The target is amidophosphoribosyltransferase: MVERSKDWIRQAERDLAVAEDLLGAEDFEWSCFVAQQAAEKGIKAVLQRLNASAWGHSVFELMRIMSNKVEVNEELLNCARSLDRYYVPTRYPNGFESGSPYEYFTRRDAEDAIVCSRRIIEFCNGILA

The starting nanobody, numbered sequentially along its chain: QLQLVESGGGLVQAGGSLRLSCTASGSAFLLGWFRQGPGKEREFVAYINFVSNKIYYADSVKGRFTISRDNAKNTLYLQMNSLKSEDTAVYYCAALTLEDGSINTVWGKGTRVTVSS

A model of the two together, with the target as the first chain:
């Protein structure tokens, strides 16, 4: 029952650590993307625990669904909105073509993404504890 | 079920070389290598951005390690030359999978590298 919830949150924590490693390696685009993935998985872990719908890849939409069952402050909602900028299209490899403006990602973008993702994951861990 | 299988680890004397391989059992985007030394936190070693193909190395391994990817064989390689005792660690490969329109990070079980003096 909660086994899938525990798996989701463990994956979220691993993804956050990878995002931090990628920031250190100066791959800012992928740091941002993995930070978004971490937050998405963290919220899905909570939604799984709460027996709620966990569809999609929008951190903000998932956060809104979660907010129907737990109190979510404005800071977390703003973090979720910010992270949605880094969602990479999930349609097969063509969604990752060279047309992406990956060269315009900055260290600041990655740092902000990691801070937001960490806040969301810490909130999710507090609920799952 | 997707699995990442690392191989090529072992015992080697300082100054020696090893070549690590990581093969995915299914569709995956192979990313890079990370390692965890005794009593240490996991750290980045080498990474290939699967969109841009840009390659990144940790400063501690630059000039000694070379990462490469063979997409036809679904295999990621790490050539490790001029090995030092501080390179002793369990080496993990990481990949992304595409499942039902979702991207997920997956990790291998690791392969042990021991560099003796």
């Amino acid at each position: 029952m909660v086994e899938r919830s525990k798996d989701w949150i463990r994956q979220a924590e691993r993804d956050l650590a990878v995002a931090e490693d990628l920031l250190g390696a100066e791959d800012f685009e992928w740091s941002c993307f993995v930070a978004q993935q971490a937050a998405e998985k963290g919220i899905k872990a909570v939604l799984q625990r709460l027996n709620a719908s966990a569809w999609g890849h929008s951190v903000f939409e998932l956060m809104r669904i979660m907010s129907n069952k737990v109190e979510v402050n404005e800071e977390l909602l703003n973090c979720a909105r910010s992270l949605d900028r880094y969602y990479v299209p999930t349609r097969y490899p063509n969604g990752f073509e060279s047309g992406s403006p990956y060269e315009y990602f900055t260290r600041r973008d990655a740092e902000d993404a990691i801070v937001c993702s960490r806040r969301i994951i810490e909130f999710c861990n507090g609920i799952l504890a | 079920q997707l699995q990442l299988v690392e191989s090529g680890g072992g015992l080697v004397q300082a100054g020696g070389s090893l070549r690590l391989s990581c093969t995915a059992s299914g569709s995956a985007f192979l990313l890079g290598w990370f390692r965890q030394g005794p009593g240490k936190e996991r750290e980045f070693v080498a990474y290939i951005n699967f969109v841009s193909n840009k390659i990144y190395y940790a400063d501690s391994v630059k000039g000694r390690f070379t990462i490469s990817r063979d997409n036809a064989k679904n295999t990621l390689y790490l050539q490790m030359n001029s090995l030092k005792s501080e390179d002793t660690a369990v080496y993990y490969c990481a990949a992304l999978t595409l499942e039902d329109g979702s991207i997920n990070t997956v990790w291998g079980k690791g392969t042990r590298v021991t560099v003796s003096s």

Every structure and effect on binding here is a prediction model's guess, presumably a sensible one, and none has been measured.

The first mutant, F29→L/N104→T, gives a large predicted gain. The starting nanobody cannot be placed on the target with confidence, whereas this one settles with its L29 against target W30 and F96 and its T104 just grazing target K41. Leucine is a plausible partner for those aromatic rings, but either mutation could be responsible. This becomes the running best.

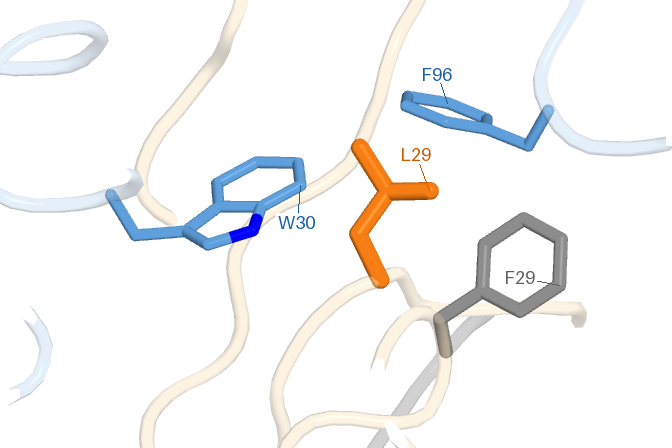
F29→L near target W30 and F96, with the old binder laid onto the new pose, the old side chain in gray, the new one in orange and target residues in blue. Throughout, dashed lines are the polar contacts of just the one model drawn; the text follows the consensus of the predictions, so the two can differ.

With L98→D/T104→N, predicted binding is improved. Binder position 98 trades leucine packing on target F96 for aspartate packing on target Y92, and the restored N104 hydrogen bonds to target K41. That bond may help offset three lost contacts: binder L29, L30 and I103 no longer pack against target F96, L22 and F33, respectively. Both mutations are carried forward.

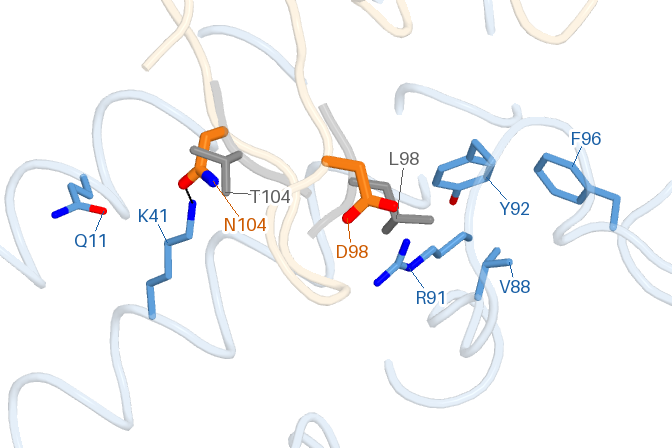
L98→D/T104→N with target Q11, K41, Y92 and F96.

Y56→W/S102→T is computed to be strongly unfavorable. In the running best, Y56 lies against target A25 and D27, while S102 only brushes target Q37, E40 and H57. The bigger indole may not fit, or the branched threonine may disturb its loop, but the mutant has no reliable placement from which to tell. It is dropped.

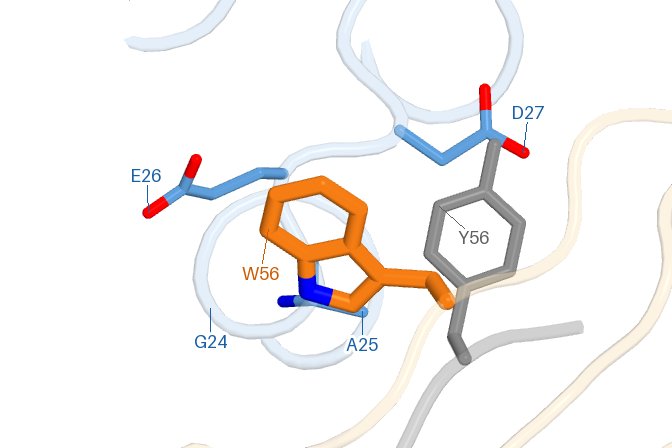
Y56→W beside target G24, A25, E26 and D27.

The modelled interface deteriorates sharply with Y47→N/L96→R, and neither mutation is kept. Binder Y47 had packed against target L22, A25 and D27 and hydrogen bonded to D27, and binder L96 had sat at the edge of target V18, L22, W30 and V34. Now no convincing complex emerges. Asparagine probably lacks the tyrosine's reach, and arginine would bring a charge to a greasy patch.

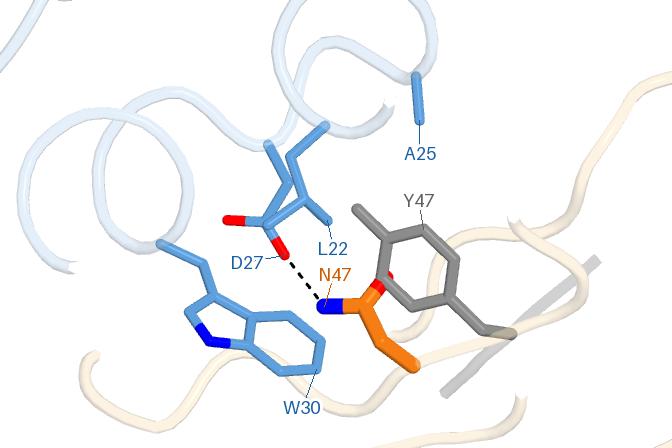
Y47→N with target L22, A25, D27 and W30.

L29→I/S102→R/N104→E brings a large predicted loss and leaves the binding mode uncertain. It reshapes the leucine that rests on target W30 and Y92, puts a long cation near target Q37, E40 and H57, and replaces the amide bonded to target K41. Glutamate could in principle pair with that lysine, but any such benefit fails to rescue the combination. The running best stands.

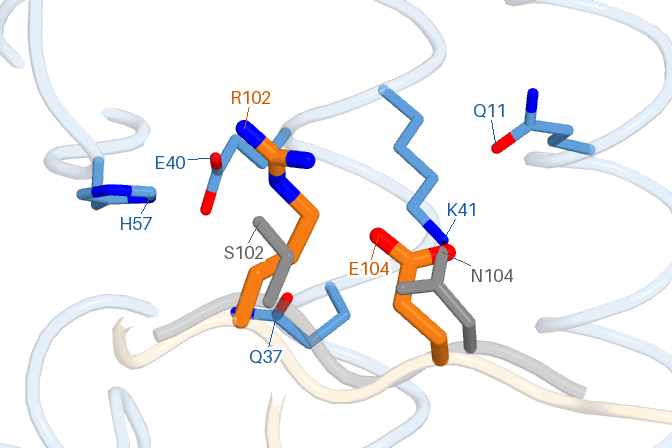
S102→R and N104→E among target Q11, Q37, E40, K41 and H57.

I103→L/T105→S is predicted to boost binding. Binder L103 keeps the isoleucine's packing on target W30 and Q37 and its backbone hydrogen bonds to target Q37 and K41, while also reaching target F33, V88 and F96. The smaller S105 eases away from target V18. Elsewhere, binder L29, L30 and L96 pick up target F96, L22 and V34, respectively, though binder D98 leaves target Y92. Better hydrophobic packing is a likely explanation, and the pair joins the running best.

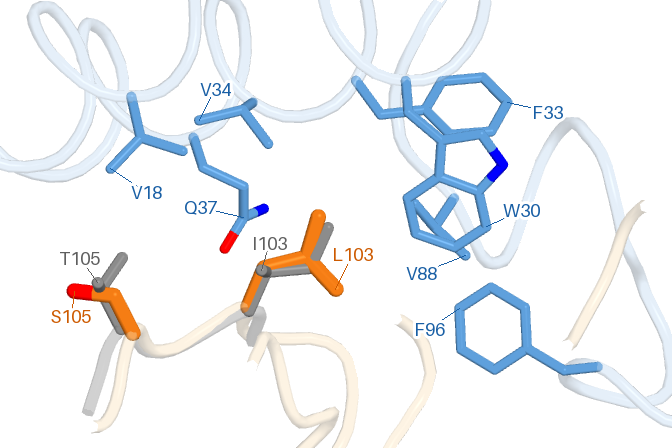
I103→L/T105→S with target V18, W30, F33, Q37, V88 and F96.

Predicted binding is greatly reduced by L30→V/D98→S. Binder L30 had packed against target L22 and W30, but the shorter valine only skims W30. Position 98 of the binder contacts target F96 as either aspartate or serine, while binder L103 loses target V88. Thinner packing could be the cause, although removing the charge may matter too. Both mutations are discarded.

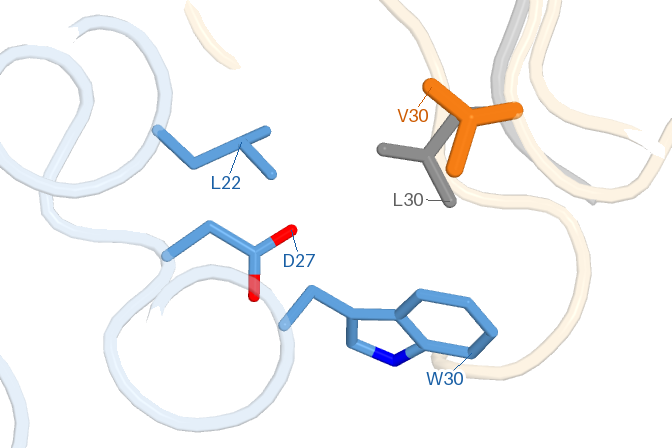
L30→V next to target L22, D27 and W30.

The modelled interface improves with A28→S/L103→V/N104→T. Binder residue 28 makes no consistent contact before or after. V103 retains target F33 and Q37 and the backbone bonds, but gives up target W30, V88 and F96, and binder L29 and L30 lose packing as well. In exchange, T104 sits against target Q11 and K41, which the asparagine had only grazed, and binder S105 gains backbone hydrogen bonds to target Q11 and D15 plus a side-chain bond to Q11. This polar network seems to outweigh the lost hydrophobic contact. All three mutations go into the running best.

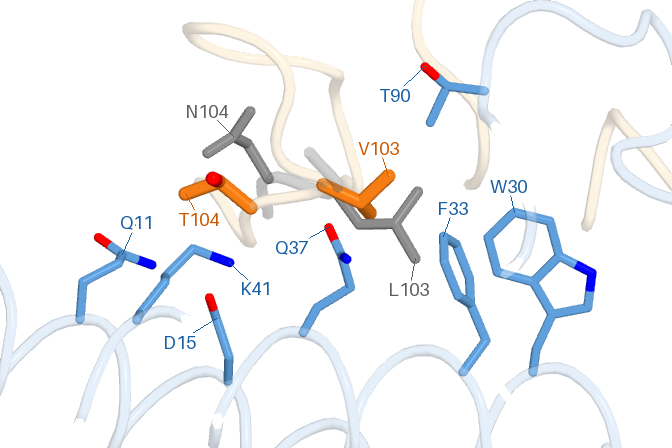
L103→V and N104→T with target Q11, D15, W30, F33, Q37 and K41.

D98→N/S102→Q leaves predicted binding essentially unchanged. By now binder D98 packs against and hydrogen bonds to target T90, which asparagine hardly reaches. Meanwhile Q102 extends far enough to hydrogen bond to target E40 and lie against K41, where serine made only glancing contact. A gain and a loss may be cancelling, and the running best is not replaced.

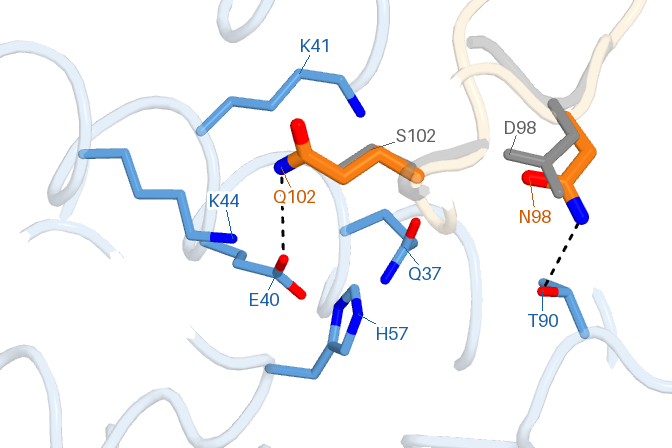
D98→N/S102→Q with target Q37, E40, K41, H57 and T90.

Y47→T/V51→I/S105→P is predicted to diminish binding severely, so it is set aside. Proline has neither a backbone NH nor a hydroxyl, and the serine's hydrogen bonds to target Q11 and D15 give way to simple packing on D15 and V18. Binder T47 keeps target A25 but loses L22 and the bond to D27, and binder residue 51 moves from target W30 and N94 to Y92. The whole nanobody shifts, and new contacts with target E26 and F96 apparently do not compensate.

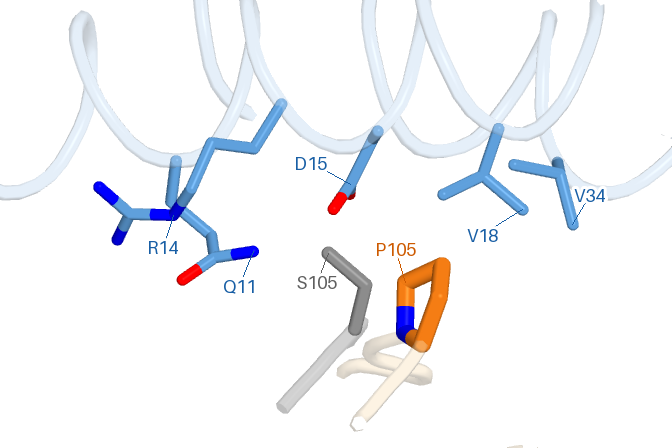
S105→P beside target Q11, R14, D15 and V18.

For G101→S/V103→S, the result is a steep predicted loss, with no trustworthy docking. Binder G101 had been in faint contact with target H57, and V103 had packed against target F33 and Q37. Serine could still make the backbone bonds at 103, but it offers little nonpolar surface, and replacing glycine may restrict the loop. Neither mutation is retained.

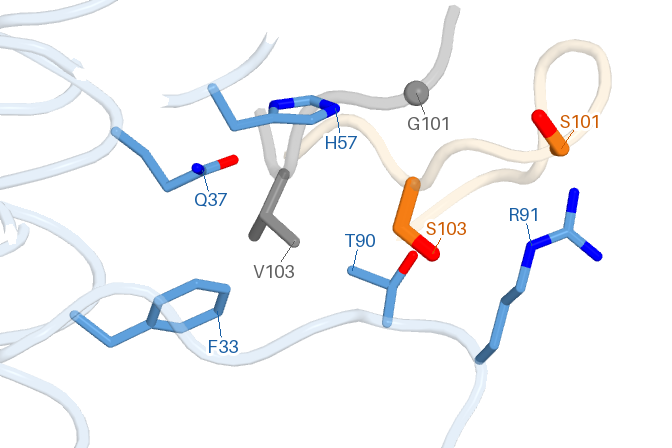
G101→S/V103→S, laid onto the earlier design's pose, with target F33, Q37 and H57.

V103→I/S105→T is computed to be highly unfavorable, although each mutation adds just one carbon. I103 keeps the backbone bonds and target Q37, exchanging target F33 for W30 and T90. T105 holds a hydrogen bond to target D15 but loses both the side-chain bond to Q11 and the backbone bonds. Binder T104, F44 and N49 also come away from target Q11, G24 and W30, respectively. The added bulk may keep this stretch from seating on the target helix. The running best stays.

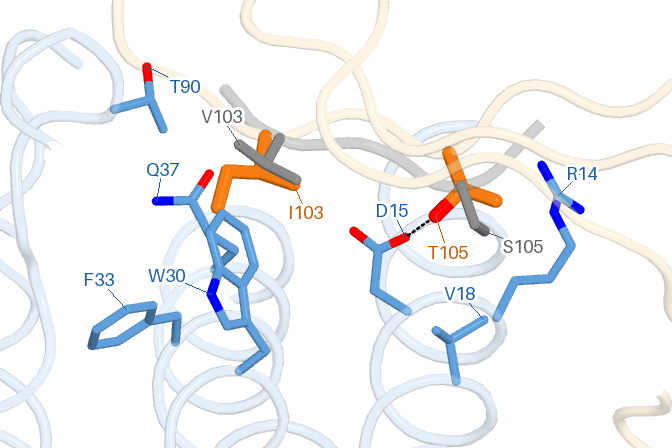
V103→I/S105→T with target D15, V18, W30, F33, Q37 and T90.

Predicted binding falls a long way with T104→N/S105→V, which is also rejected. Valine has no hydroxyl to reproduce the serine's side-chain bonds to target Q11 and D15, and the threonine that packed on target Q11 and K41 is gone. Since asparagine at 104 was tolerated earlier, valine is the likelier culprit, but the complex is too uncertain to confirm that.

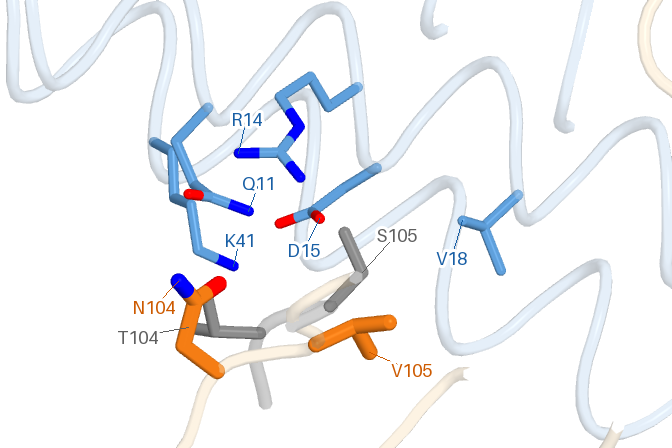
T104→N/S105→V, overlaid on the earlier design's pose, near target Q11, D15 and K41.

D98→Y/S105→T makes the modelled interface deteriorate badly, to the point that no dependable arrangement remains. A bulky ring replaces the aspartate bonded to target T90, and threonine again replaces the serine bonded to target Q11 and D15. The repeat casts suspicion on T105 in this setting, though earlier running bests carried it and it is not changed alone here. Nothing is carried forward.

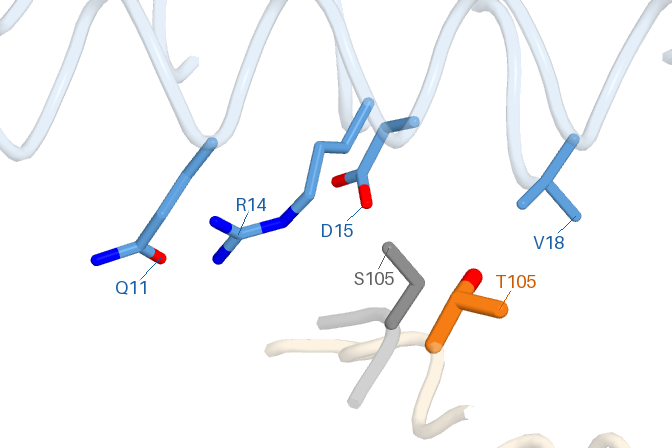
S105→T with target Q11, R14, D15 and V18.

A large predicted loss follows Y47→R/L96→T, leaving the running best in place. Binder Y47 had covered target L22 and A25 and bonded to D27, while L96 had packed against target W30 and V34. Arginine might look like a partner for that aspartate, yet the mutant finds no well-defined position. Presumably the ring, the leucine's nonpolar bulk or both are needed.

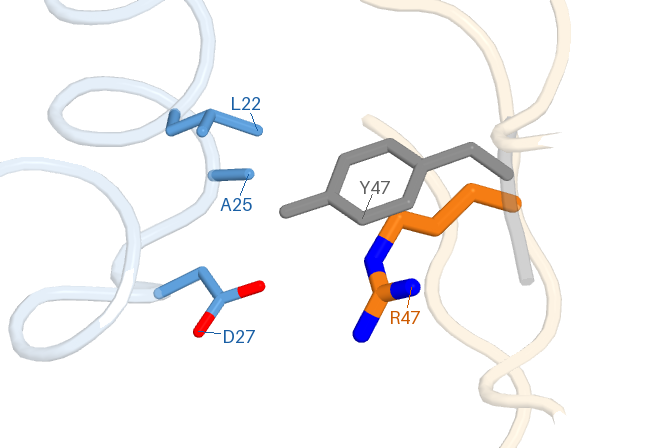
Y47→R, superposed on the earlier design's pose, with target L22, A25 and D27.

D98→F/V103→L is predicted to diminish binding markedly. F98 gives up the hydrogen bond and packing with target T90 and merely brushes target P89. L103 keeps the valine's contacts and adds target W30; binder L30 regains target L22 and W30, while binder N49 loses W30. Leucine at 103 belonged to an earlier running best, so the phenylalanine is more suspect. The pair is not adopted.

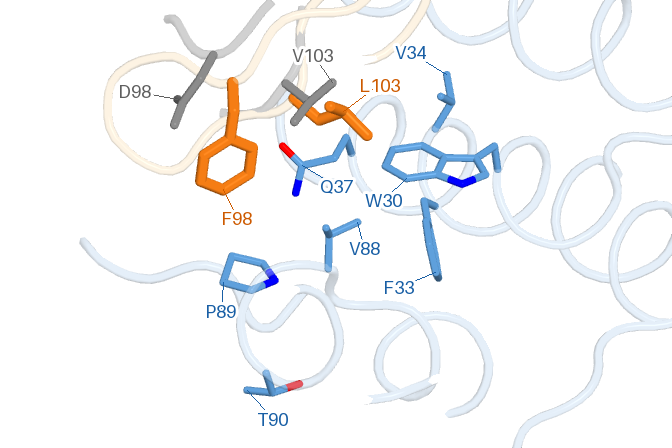
D98→F/V103→L with target W30, F33, Q37, P89 and T90.

With L29→F/Y56→N/G101→Q, predicted binding is heavily reduced. F29 lies on target Y92 and P93 instead of W30, and binder N49 and V51 lose that tryptophan too. N56 stays against target A25 and bonds to its backbone, but lacks the tyrosine's packing and hydrogen bond with target D27. Q101 adds a bond from its own backbone to target H57, seemingly too little to repay the losses around target W30 and D27. The mutant is dropped.

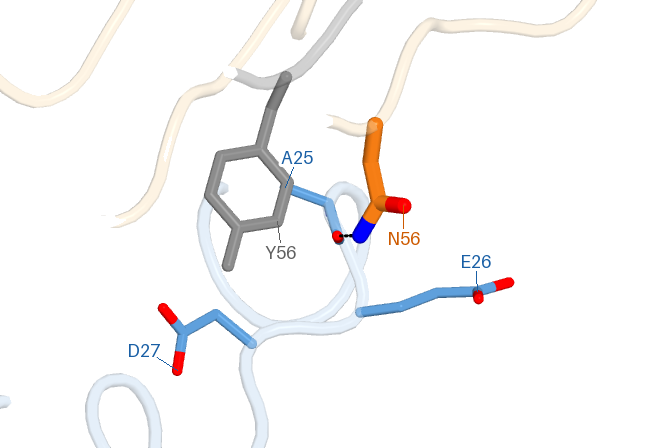
Y56→N beside target A25, E26 and D27.

The overall best is therefore the eighth mutant, which carries A28→S/F29→L/L98→D/I103→V/N104→T/T105→S relative to the start. Its interface is confidently modelled, and its predicted binding is far better.

Its sequence: QLQLVESGGGLVQAGGSLRLSCTASGSSLLLGWFRQGPGKEREFVAYINFVSNKIYYADSVKGRFTISRDNAKNTLYLQMNSLKSEDTAVYYCAALTDEDGSVTSVWGKGTRVTVSS

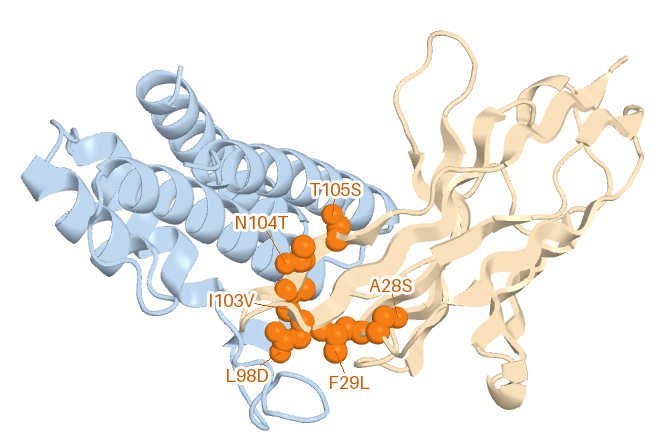
The whole final complex, with the target in pale blue, the binder in pale orange and side chains that differ from the start as orange spheres.

So what does this target want? Mutations always come in groups here, so preferences at single positions are inferences. The predictions favor a compact stretch at binder 103–105 that offers its backbone to the target's helices. That means an aliphatic residue at 103, valine in the best design, against target F33 and Q37, with backbone bonds to Q37 and K41. It also means threonine at 104 against target Q11 and K41, though asparagine serves in some backgrounds, and a small serine at 105 bonding to target Q11 and D15.

Around target W30, the predictions favor leucines at binder 29 and 96, supported by N49 and V51. They also favor tyrosines at binder 47 and 56, which both pack on target A25 and hydrogen bond to D27, and aspartate at binder 98 beside target T90. Unmutated binder residues complete the modelled interface: F34 and a salt-bridging R42 at target D21, F44 at target G24 and A25, and W107 at target R14 and V18.

The combinations to avoid, going by the predictions, are those that replace either tyrosine, make binder 96 or 103 polar, shorten L30, put an aromatic ring at 29 or 98, or swap S105 for proline or a branched side chain.